Q: The target is the uncharacterized protein AF_0758 from Archaeoglobus fulgidus.

Target sequence: NTMTEDMKRSVMSQSLEQSFKKIQYIIHSVSFGEVPSQAVEIELQGGTLTLDKSDPEFIVAFVNYTETNPSNLPCGRVPNSVPLCINLSTGRLYTACTHTGYNFSACTLNHTIGKIVYRYKDWFLTLEAGSVFSKYSNQDYSKLLYEPRILYNATLSTPGKRFLVMTIPLLDGELSIGGSGRFRFVLNEGNSNVSLISVSNLGQDFNDAYVILRGTENKDAWCRFFERSGDVFNTTLDDTKTSYRRCSNSENAMASIKLSNVHEIIVIFRQVLFST

Starting minibinder: SDRYEIRVRTNDPWLARLIALEIQYLAWEMGYEVEIVIEGDEVRIRFRGDPDELEEFLDMIRYIAQRFAKRLAWRLGKPTPEITVTVHTEDS

Modelled complex:
């Protein structure tokens, strides 16, 4: 009866993927747009749906490669940022740059943004940073189903400069439901604390900016998204061969991209609260 | 003609960037490839399609420009924008 089971799995996966697209839309509408609250109904079809508030971390770092003391950086230019040392190979943050190598002073924006995860046997659907991913537990890769609200390859017409705009939902509250049948939960706008950051003329005080997702099970899909969505802002000759392809998919469960010569970055973080 | 430039004047350069993001996402959802350029407070979207596709895309862009942008401005503590959407046929 393998054909009947394959058909059931296909219908189930299509239904859950469509439900996650709806959830993605509602998260955006509550966080950044249209309504303060909206209920969601979902058929879990024997799986579980949980909110994990511990991962991933979303980091935006404005790096100065020569400054050895983060507190000397003009982080007032990056509103709500914190002067920290960042290890660019791991994405870890420290109060002091006491190591050499990949540790650099940066003005950092760091949020644990959370994710919701649907699990049925070995299949996972994840929503994190406004994106939806599908993964099977024994595979090294995941599939990006629905893109995040990140625009990083648009052009300012004159003088032809590039910018980055991101709207990233912070997922909080409570969600832990599972079983067969129809379930209901509510998404509410969170605190009105909005991190709106605009940074221009980065080259005067910072060498590069980095966007880092640390603690993601979907690092390879994030890296493919960064590569697919456009050119890297790095202008050095060697970096045109490798720059945006240096999105790390290493052992650190990290996806990162270096942004060079970015004129302007706008990042909005907004909290969304799950309740049942 | 099958080439168009859609112009969204927002009267707020910051909101233009956020509206550009929403339009890019809309284009991805509708399966359109677009080129987005921002000049000051104006978003310019280069679009290729037939007139039915253009009308569908314009209807959604007007929705974004009038309703989503107003709600975004309110949540960000900015004045409600006065937004104008126009369409121009491109010379190829």

All structures and binding effects here are predictions from modelled interfaces, not measurements.

How does the binder fare with L18M, W28Y, K70R and T80V?

A: It ranks better and becomes the reference. On helix 1, Y28 keeps tryptophan's packing against target E147 and adds a hydrogen bond to its backbone, while M18 reaches target F32 as well as I268. Binder positions 70 and 80 make no steady contact. The helix changes plausibly help, but neither is isolated.

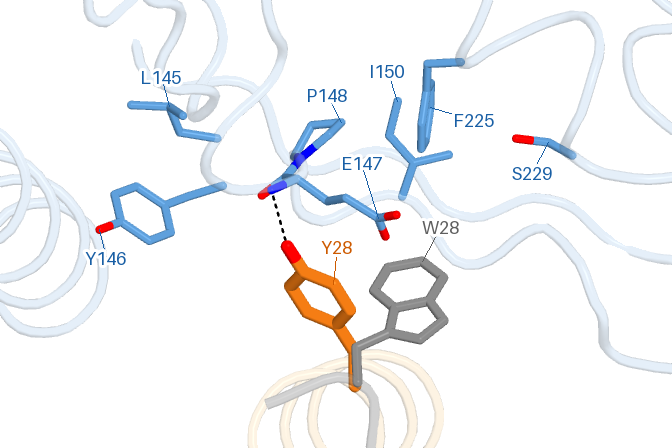
W28Y, with the old side chain gray, the new one orange, and target residues including L145, E147 and F225 blue. Here and below, any dashes link polar atoms that lie close in one sampled model; the text follows the consensus of the predictions, so the two can differ.

Q: What about I38A, E39N and R71L?

A: This variant ranks far worse, with no reliable pose. In the reference, strand 2 residue I38 pairs its backbone with target T155 and S157 and packs against L156 and F163. Binder E39 touches target S157, and R71, on helix 2, hydrogen-bonds to target F32's backbone. Alanine may strip the strand of hydrophobic support, though any of the substitutions could be responsible.

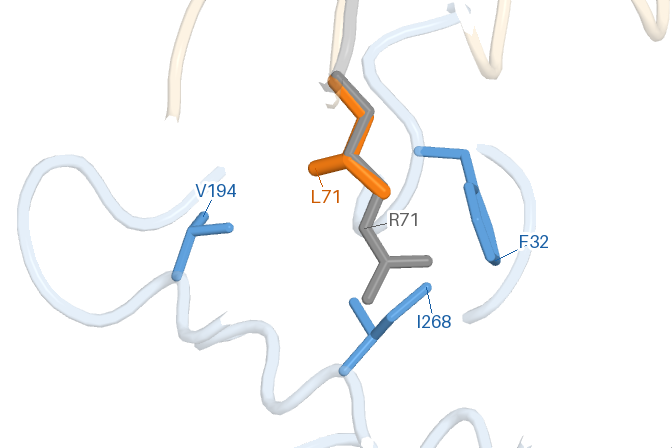
R71L near target F32, V194 and I268, with the old binder overlaid on the new pose.

Q: And R17Q, Q24V and R71D?

A: They are predicted to be strongly deleterious, and the binder cannot be placed confidently. They remove side chains that make polar links: R17's salt bridge to target E264, and the hydrogen bonds from Q24 and R71 to the target backbone at I150 and F32. Which loss matters most is unclear.

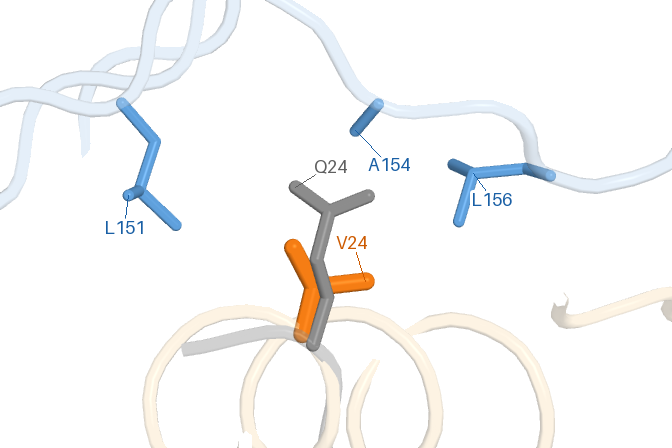
Q24V near target L151, A154 and L156, with the old binder overlaid on the new pose.

Q: What comes of V8I, T10V, M18L, R70K and W74Y?

A: The variant ranks slightly better and is the new reference. Back as leucine, residue 18 keeps target I268 but gives up F32. The other substituted positions have no lasting target contact. Elsewhere, binder W14 and L76 gain packing with target S198 and L196, but the small gain has no clear source.

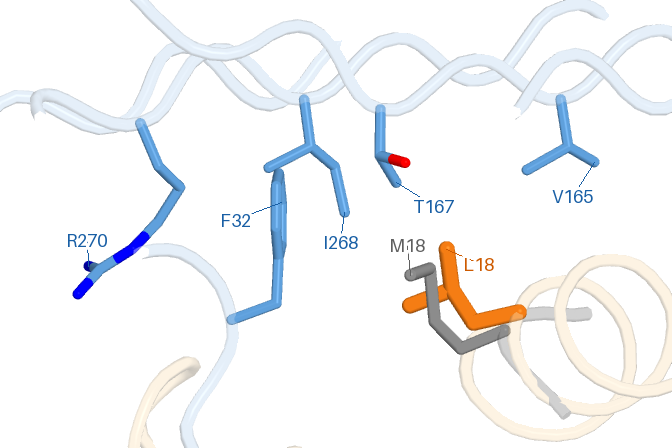
M18L among target F32, V165 and I268.

Q: What does Y74W do alone?

A: It ranks worse, so Y74 stays. Neither ring at this helix 2 position steadily touches the target. Binder W14 loses packing against target I197, S198 and I266 while other contacts form, suggesting an indirect effect on how the binder sits.

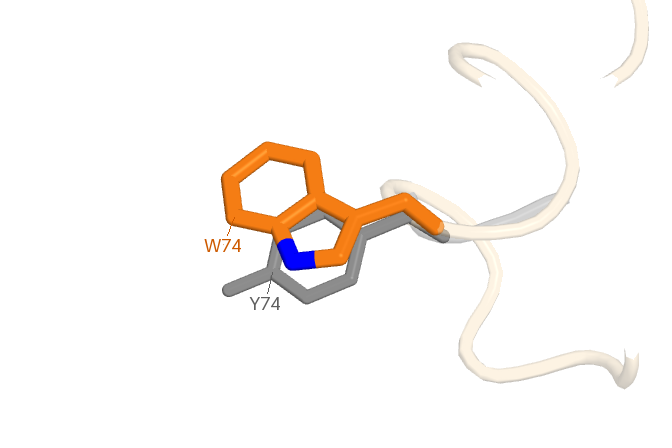
Y74W, with no target residue close enough to draw.

Q: How about I8V with R75Y?

A: The pair is predicted to be neutral and is not kept. On helix 2, R75 forms a salt bridge with target E189 but lies near the target's positive R270. Tyrosine packs against target V194 and R270 instead, perhaps trading away both an attraction and a repulsion. Binder position 8, on strand 1, stays off the interface.

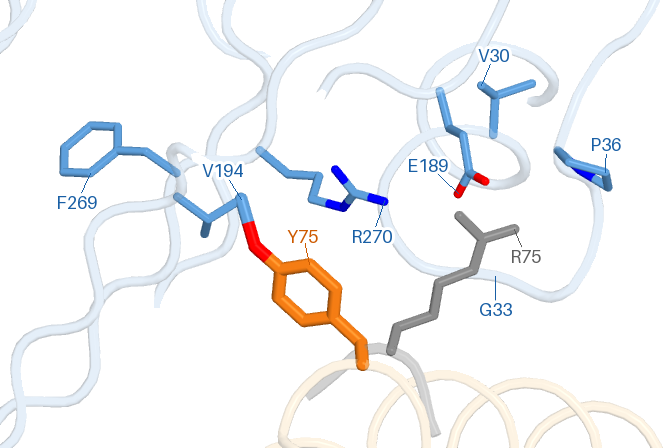
R75Y beside target E189, V194 and R270.

Q: What happens with L21T?

A: The ranking hardly moves, and L21 is retained. This helix 1 leucine lies against target R149, I150, L151, V165 and T167, whereas the smaller threonine reaches only L151. New contacts between binder strand 2 and target T155 and S157 may compensate.

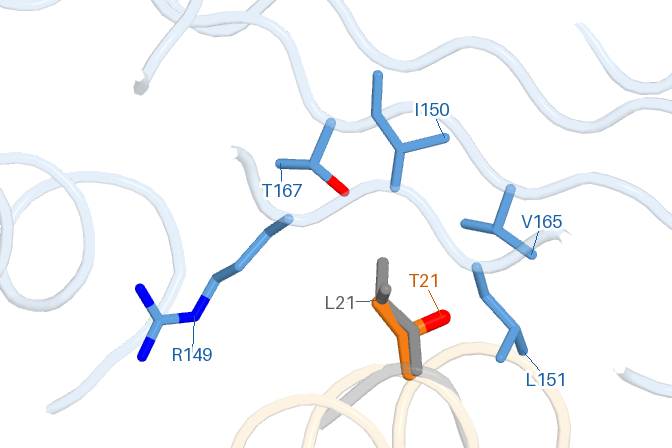
L21T facing target R149, I150, L151, V165 and T167.

Q: And I8V, M60A, R75Y and V80T together?

A: They rank about level with the reference, which stands. Y75 again exchanges the salt bridge for packing on target V194 and R270, now also hydrogen-bonding to R270. The other substituted residues make no steady contact, and the extra bond brings no evident net benefit.

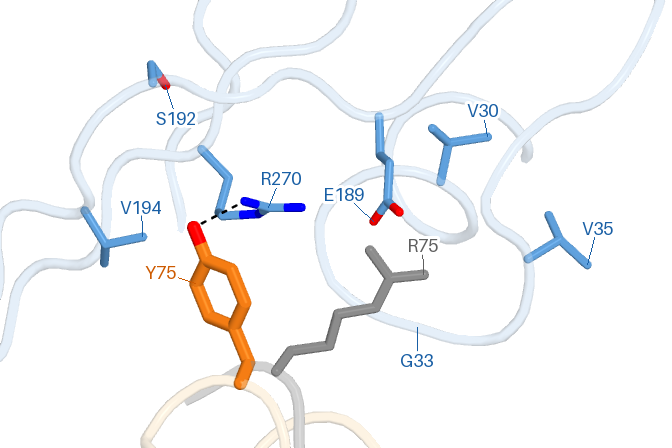
R75Y near target E189, S192, V194 and R270.

Q: What about Y74W, R75Y and V80T?

A: This combination is predicted to be beneficial and becomes the reference. In place of arginine's salt bridge, Y75 packs against target F32, V194, I268 and R270, and hydrogen-bonds to R270 and the S31 backbone. A ring tipped with a hydroxyl suits such a hydrophobic patch with polar edges. Binder W74 and T80 lack steady contacts. Since Y74W alone ranks worse and the earlier R75Y variants are neutral, the substitutions seem to depend on one another, perhaps with W74 helping to seat Y75.

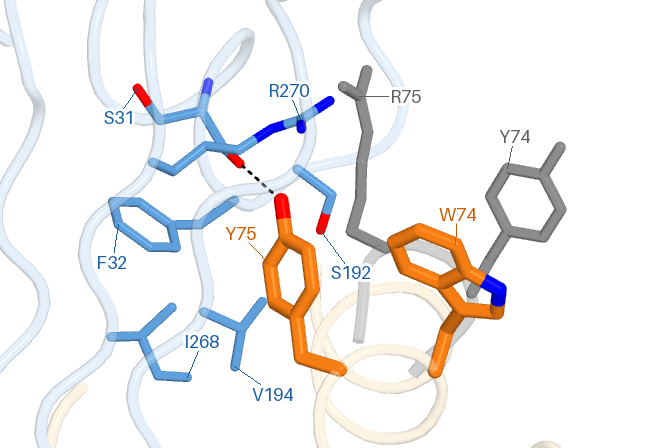
R75Y and Y74W near target S31, F32, I268 and R270, with the old binder overlaid on the new pose.

Q: How do E35T and M60A fare?

A: Their predicted effect is neutral, and neither is adopted. On strand 2, T35 grazes target N153, where glutamate had no steady partner. Binder position 60, on helix 2, remains out of contact, so little is directly gained or lost.

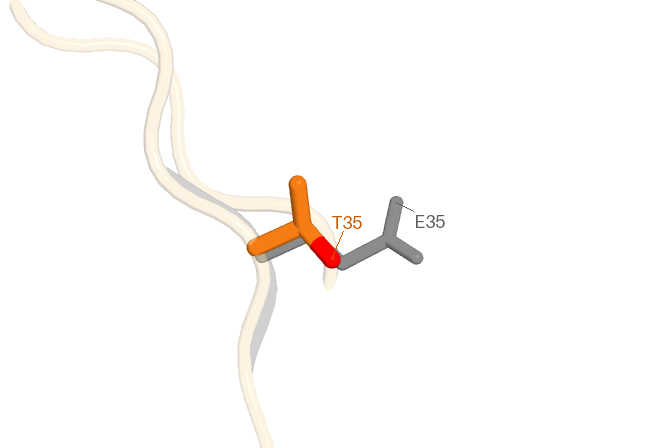
E35T, with no target residue within drawing range.

Q: What about Y28R and E39L?

A: That variant ranks far worse. R28 gains a salt bridge with target E147, but loses tyrosine's hydrogen bonds to the target backbone at L145 and E147 and brings positive charge near target K21. L39 touches target S157 just as glutamate does. Position 28 looks the likelier cause, although both variants that replace binder E39 fare badly.

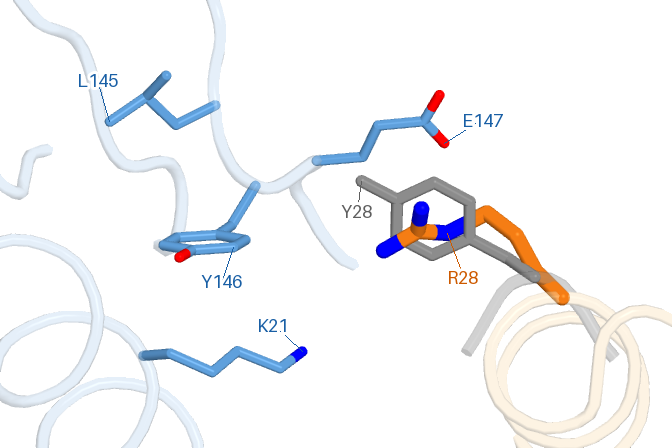
Y28R beside target K21, L145, Y146 and E147.

Q: And I8V with M60A?

A: The ranking is essentially unchanged, as is the reference. Neither position engages the target before or after. This variant differs from the earlier I8V, M60A, R75Y and V80T variant only in having W74, yet matches a better reference, which supports a role for W74 alongside Y75.

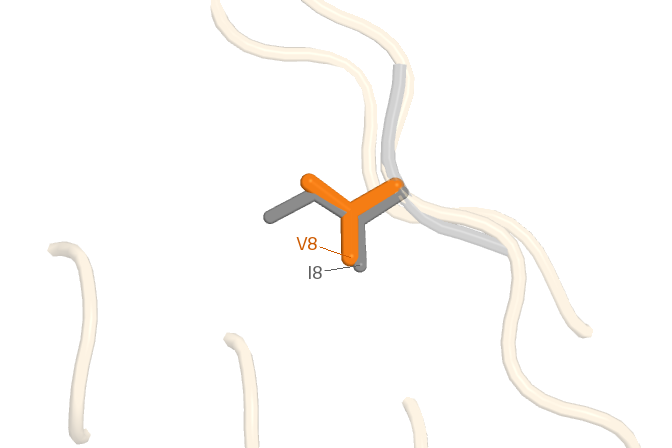
I8V, with no target residue near enough to show.

Q: What do V10T, E35T and M60A give?

A: They are predicted to be neutral and are left out. None of these positions, including loop residue 10, holds a steady target contact. Binder W14 gains packing on target V199 and S200 while binder Y25 and R67 lose hydrogen bonds, shifts that may offset each other.

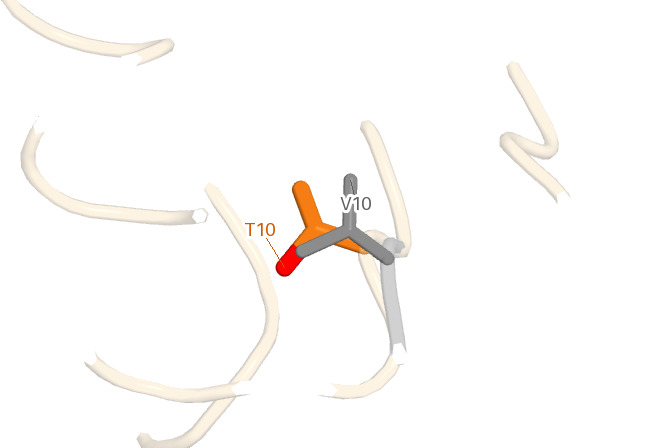
V10T, with no target residue close enough to draw.

Q: And just V10T and M60A?

A: This also ranks about the same, leaving the reference in place. Both positions remain off the interface, and the similar outcome with or without E35T suggests that substitution matters little.

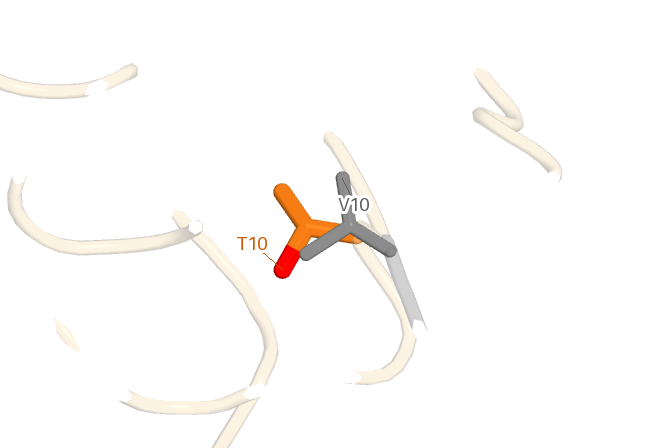
V10T, shown without target residues because none is nearby.

Q: Which design is best overall?

A: The one produced by Y74W, R75Y and V80T. It ranks far better than the start and has a confidently predicted interface. After reversions, its net substitutions are V8I, T10V, W28Y and R75Y.

Final sequence: SDRYEIRIRVNDPWLARLIALEIQYLAYEMGYEVEIVIEGDEVRIRFRGDPDELEEFLDMIRYIAQRFAKRLAWYLGKPTPEITVTVHTEDS

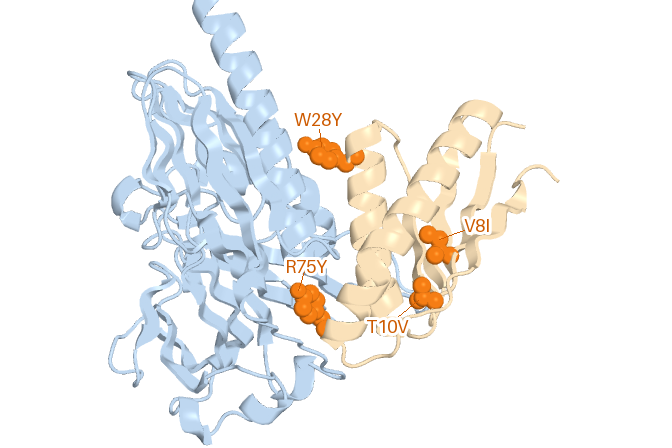
The final complex, with the target pale blue, the binder pale orange and side chains that differ from the start as orange spheres.

Q: What does this target want from a binder?

A: The predictions favor tyrosines that both pack and hydrogen-bond: binder Y28 at the target's L145 and E147 backbone, and Y75, accompanied by W74, against target F32, V194, I268 and R270.

In the best model, helix 1 lays hydrophobic W14, L18 and L21 on the target's strands, though threonine is tolerated at 21. Binder R17, E22 and E29 pair with target E264, R149 and K21, respectively, while binder Q24 and Y25 hydrogen-bond to the target backbone. Strand 2 pairs with target T155 and S157, and binder F68 rests against target H28 and F32. Several of these positions are never varied, so their roles rest on contacts alone.

The predictions disfavor the combinations that put arginine at 28, shrink I38, or replace R17, Q24, E39 or R71, without isolating a culprit. An added salt bridge or hydrogen bond does not by itself ensure better predicted binding.